Side-chain preferences of a minibinder against a bacterial peroxidase

A phenylalanine stands out on the helical surface of the target, a bacterial peroxidase, with a tyrosine beside it and mostly aliphatic side chains around it. A 77-residue minibinder covers this site with its first and third helices. All structures here are computed, as is the direction of every change in binding, and none has been checked by experiment.

Target sequence: MLKDAASAPLAAPELALIRYSQDLTRDPAGSSGTRVEALRASGFDDAAILAATEITAYFNFVNRIAHGLGVELEGDPS

Starting binder: KKSLVELYEIHLEKIYEIIKSAAGDNEEIEEELEEAYEKVTEKLKELEEEGDWDEEELQEALEEFAIEALKIIAKGS

Co-folded model of the target and the binder:
């Protein structure tokens, strides 16, 4: 997860994208339109919003695969 | 365990391509992206060579790259 977002000083645009990613990760069924509009209000264009969304989705996709394969690879409890 | 590191490497490349496409006309952002990508791939190679990594270490490496990628996107916007 994006657990270290608040551990260092971040500029406001960086924090906005990281919070967006955390919210999407924790609650993917949430109000996606509202989250996107908040990013637009912060000054991001659609290309940046799409990239942030894709990065978040790929991170979660890979983690789900890794968790499943990690359990299967270690699924023979020793 | 090697197959899991290989999976991460494949998908790191996909993430890199997404960000590069989003930032393709900004040389400074591309340079920062390349540096972040090289750091995470070196970390994954080190973990693979050591052979004693766990799933959390792989997730942390990918998470670090994702955080840096989001910061880079924020700068380029």

Each mutant carries one or more swaps in the binder and is compared with the incumbent, the best design so far, from which it is made.

The first mutant is I19->T/Q59->E. Binder I19, in the first helix, rests on target I55, and Q59, in the third, on target N63. Predicted affinity rises, and the pair is kept. T19 only grazes I55, which binder I18 now reaches, while E59 stays on N63. Neither swap can be credited separately.

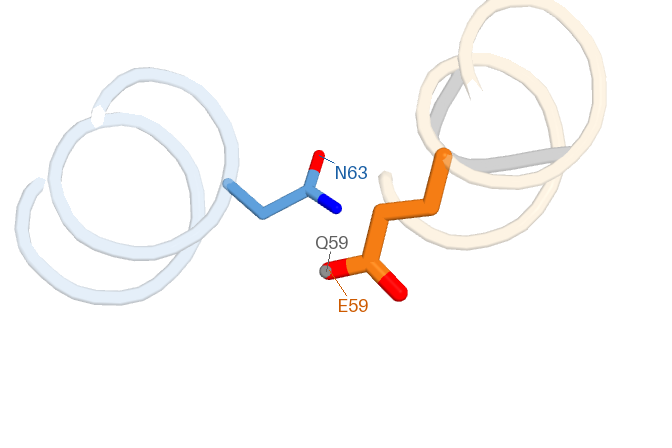
Q59->E beside target N63, with the old side chain gray, the new one orange and target residues blue. Each close-up shows one of several predicted models, with close polar atoms joined by dashes; the description keeps to bonds found in a majority of the models.

E55->D shortens a third-helix glutamate that brushes target A66, H67 and G70. Predicted affinity holds level, and the incumbent stays. The aspartate meets A66 and hydrogen-bonds to H67, a gain perhaps offset by the cost of partly burying its charge.

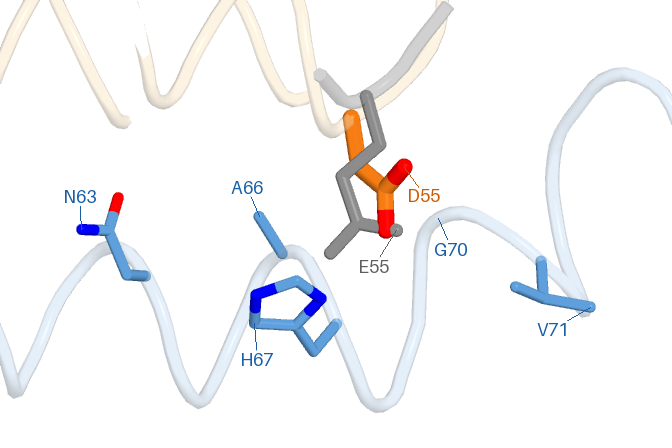
E55->D near target A66, H67 and G70.

K1->E/E55->V replaces the same loosely engaged glutamate along with the terminal lysine, which has no lasting target contact. The pair is predicted to boost binding and is carried forward. V55 lies against target A66, G70 and E74, with a backbone hydrogen bond to E74, while E1 remains free. A compact nonpolar group plausibly suits this alanine and glycine patch, although the charge reversal may also contribute.

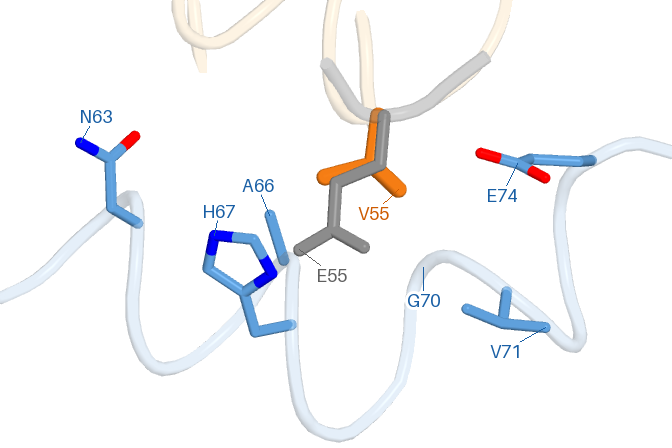
E55->V near target A66, G70 and E74.

In L4->F/I73->N, the outgoing first-helix leucine touches target A66, and the third-helix isoleucine touches target L17, A48 and A51. Predicted affinity falls. F4 lies against target E74 instead, and N73 keeps L17 and hydrogen-bonds to the backbone of A48. That bond may be poor compensation for lost nonpolar contact, but either swap could be responsible.

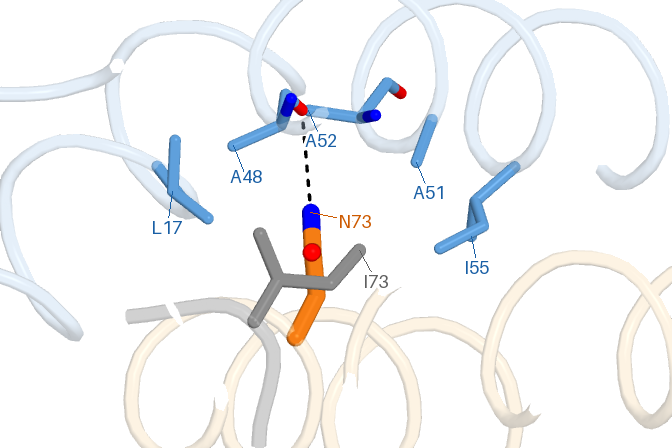
I73->N among target L17, A48 and A51.

L7->Y/L62->K exchanges a first-helix leucine on target V62 and I65 and a third-helix leucine on target F59 and V62. This mutant is predicted to diminish binding. Y7 retains only I65, whereas K62 keeps its neighbours and hydrogen-bonds to the backbone of F59. A charge amid hydrophobic groups is a likely cost, though its effect is not isolated.

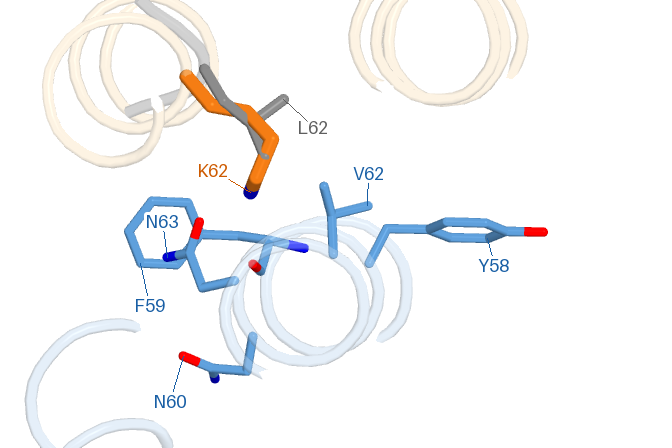
L62->K beside target F59, V62 and N63.

E59->Q/E63->R alters two third-helix glutamates. Binder E59 touches target N63 and hydrogen-bonds to H67, while binder E63 leans on target F59. Predicted affinity falls, even though the new residues preserve these interactions. The contacts offer no explanation, and the shift toward positive charge is only a possibility.

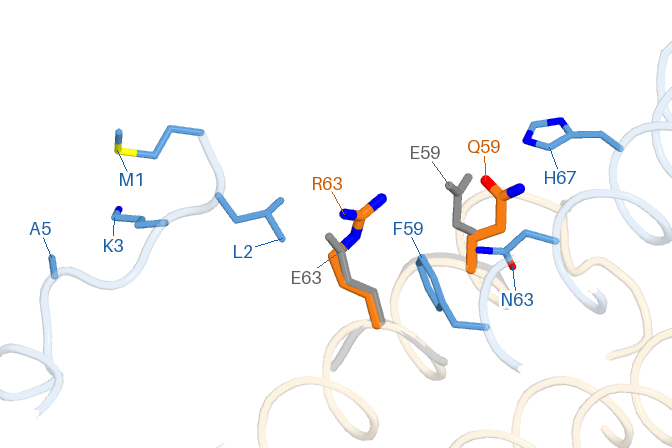
E59->Q/E63->R with target F59, N63, H67 and the target's amino terminus.

L7->F puts an aromatic ring in place of the leucine on target V62 and I65. Predicted binding is essentially unchanged, so leucine remains. The ring meets the same residues, suggesting that extra bulk adds little here.

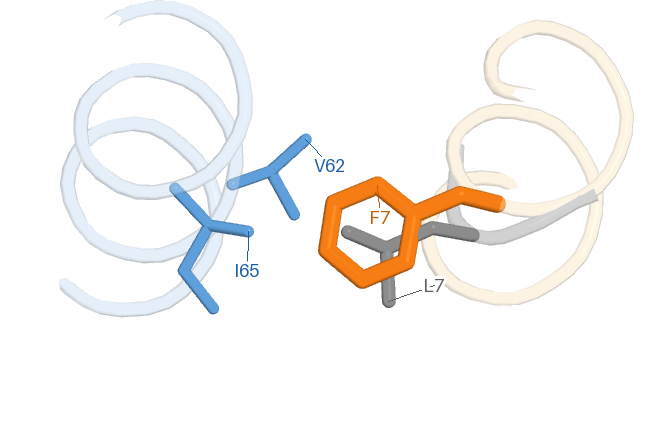
L7->F against target V62 and I65.

D54->S changes a binder loop residue that skims target E74. Predicted affinity scarcely moves, and the swap is dropped. Serine makes no persistent contact, so the original one was probably unimportant.

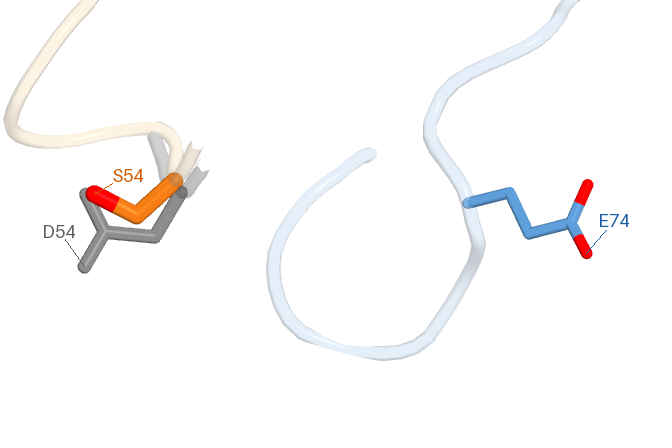
D54->S near target E74.

I18->M/A66->V involves both contacting helices. Binder I18 sits among target A51, E54, I55 and Y58, and binder A66 just reaches target I55 and F59. With no clear change in predicted affinity, the incumbent stands. M18 gives up A51, while V66 settles more firmly on I55 and F59, so a loss and a gain may cancel.

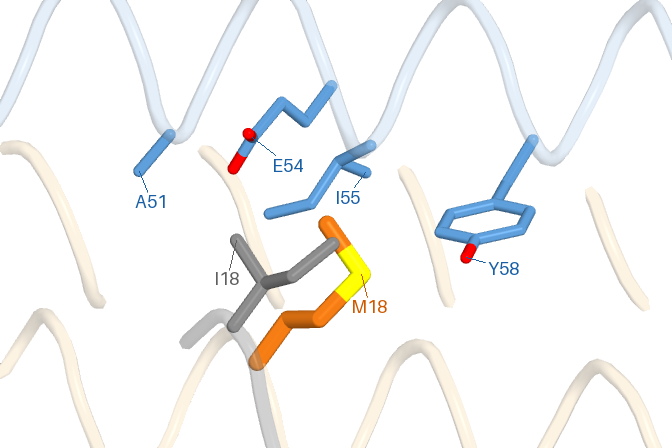
I18->M among target A51, E54, I55 and Y58.

H11->N replaces a first-helix histidine lying against target Y58, F61 and V62. The swap is predicted to boost binding and joins the incumbent. Asparagine keeps only V62 in this model, so added contact is not the cause. A smaller polar group may simply be easier to accommodate beside the aromatic rings.

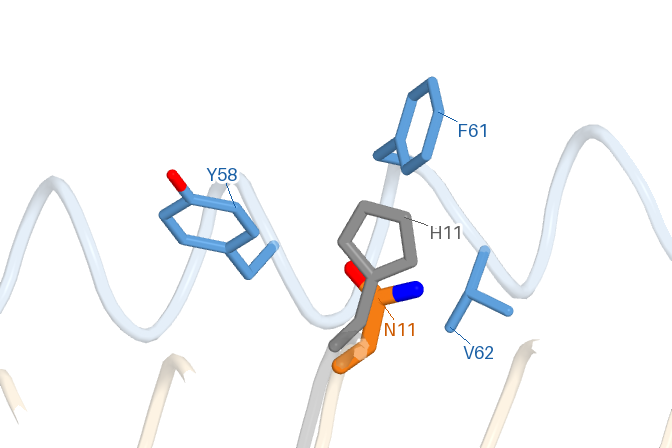
H11->N beside target Y58, F61 and V62.

L62->R changes only the binder leucine that rests on target F59. Predicted affinity falls. Arginine touches target F59 and V62 and hydrogen-bonds to N63 and the F59 backbone, but the bonds from binder Y8 to target N63 and from binder V55 to target E74 disappear. As with lysine, new hydrogen bonds seem not to repay the placement of a charge in this nonpolar site.

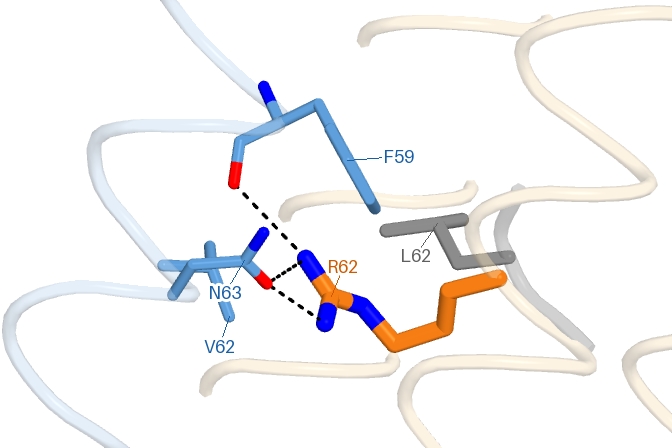
L62->R beside target F59, V62 and N63.

L7->T/I15->V shrinks two first-helix residues, the leucine on target V62 and I65 and the isoleucine on target I55 and Y58. Together they are predicted to diminish binding. V15 keeps its partners, but T7 hardly reaches its own. Lost hydrophobic cover at position 7 is the more visible explanation, although valine may share the cost.

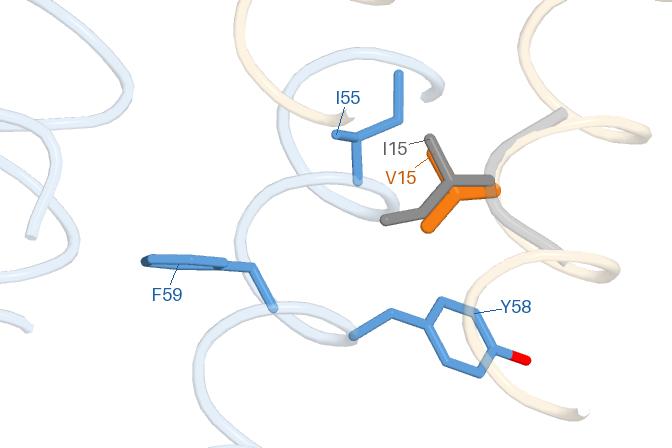
I15->V near target I55, Y58 and F59.

E1->S removes the acidic side chain at the binder's amino terminus, which has no stable partner on the target. Predicted affinity rises, and serine is retained. It too makes no lasting contact, leaving the gain unexplained by the interface.

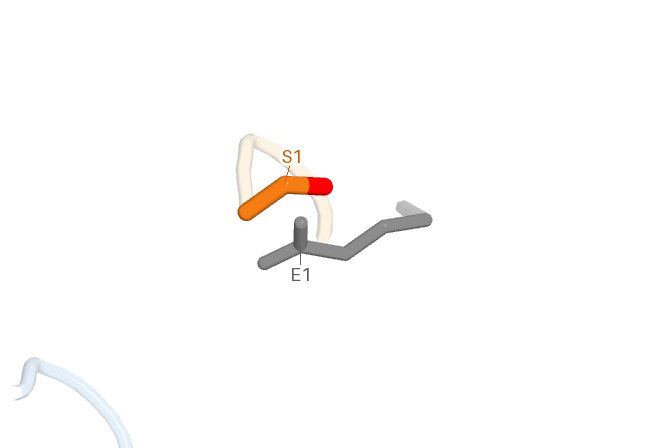
E1->S, with the old binder overlaid on the new pose and no target residue near enough to draw.

T19->N exchanges one small polar residue for another where the first helix grazes target I55. Predicted affinity falls sharply. Asparagine grazes I55 much as threonine does, so the contacts do not account for the drop. Both threonine and the original isoleucine are beta-branched, and that shape may matter to local packing.

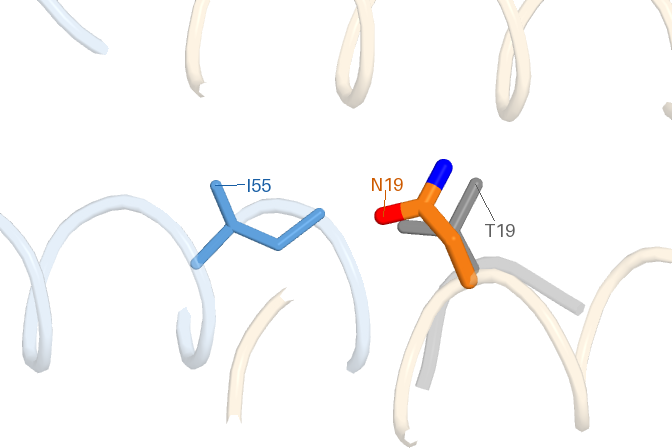
T19->N near target I55.

In I15->L/E63->G, the isoleucine starts on target I55 and Y58 and the glutamate on target F59. Predicted binding stays about the same, and neither swap is adopted. L15 keeps only I55, and G63 makes glancing contact with target L2 and F59. The glutamate thus appears dispensable, at least in this pairing.

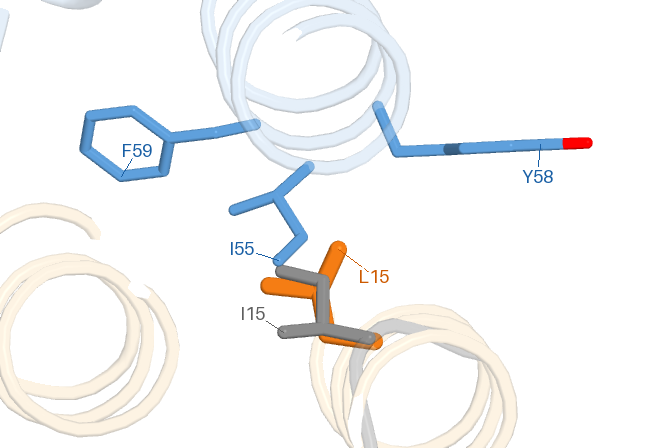
I15->L near target I55, Y58 and F59.

L7->Y/A22->F enlarges the leucine on target V62 and I65 and a first-helix alanine at the fringe of target A51. The incumbent remains, as predicted affinity is little altered. Y7 largely withdraws from its partners, while F22 reaches target A47 and A48. New contact at one end of the helix may balance a loss at the other.

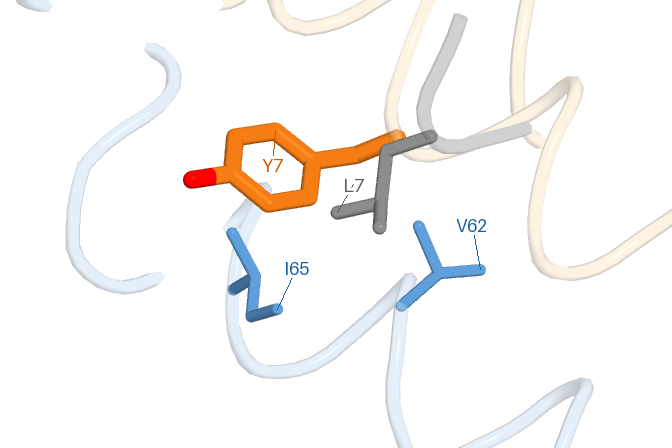
L7->Y near target V62 and I65.

I18->M, now alone, replaces the isoleucine among target A51, E54, I55 and Y58. It is predicted to diminish binding. Methionine again loses A51, suggesting that the branched side chain fits better. Binder V66 may have compensated earlier, though the incumbent has also changed since then.

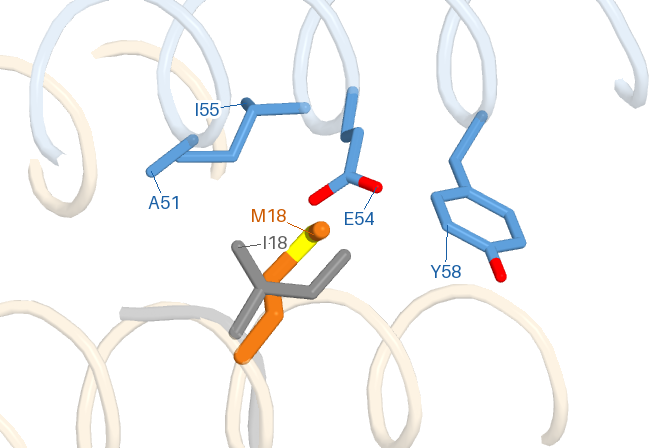
The single swap I18->M among target A51, E54, I55 and Y58.

D54->T/E56->D alters a loop residue and a nearby third-helix residue, neither in regular contact with the target. Predicted affinity is about level, and the pair is set aside. The replacements also stay clear of the target, which probably explains their lack of effect.

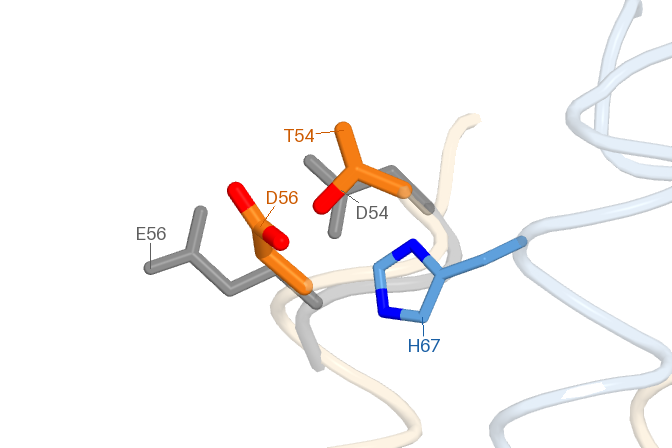
D54->T/E56->D with target H67.

The best design is therefore the incumbent established by E1->S, which differs from the start by K1->S/H11->N/I19->T/E55->V/Q59->E. Its predicted binding is far stronger than that of the starting binder, and its interface is modelled with confidence.

Final binder: SKSLVELYEINLEKIYEITKSAAGDNEEIEEELEEAYEKVTEKLKELEEEGDWDVEELEEALEEFAIEALKIIAKGS

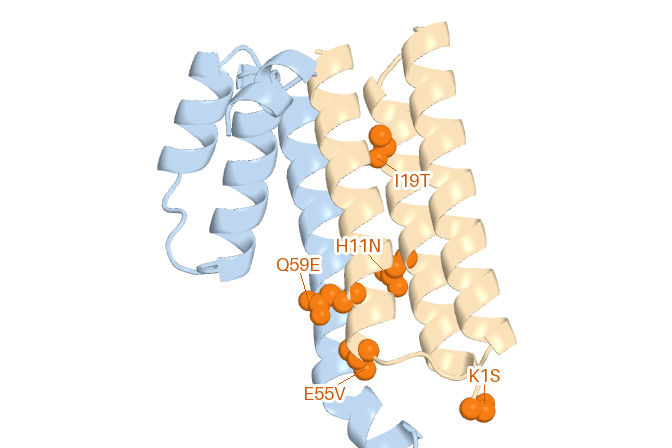
The final complex, with the target pale blue, the binder pale orange and side chains that differ from the start as orange spheres.

The predictions favor a largely aliphatic binder face. Binder L7 covers target V62 and I65, where phenylalanine also serves, and binder I15 and I18 cover target I55 and Y58. On the third helix, L62 rests on target F59, L70 and I73 meet the patch around target L17, and V55 lies over target A66 and G70. Polar groups complete the face, with binder Y8 and E59 hydrogen-bonding to target N63 and H67, respectively. Asparagine is preferred to histidine at binder position 11, and serine to glutamate at position 1.

The clearest things to avoid in the binder are asparagine at 19, arginine at 62 and methionine alone at 18. Paired swaps also cast doubt on lysine at 62, arginine at 63 and small polar residues at 7 and 73. On this surface, the predictions generally favor keeping a fitted nonpolar side chain over trading it for a new hydrogen bond.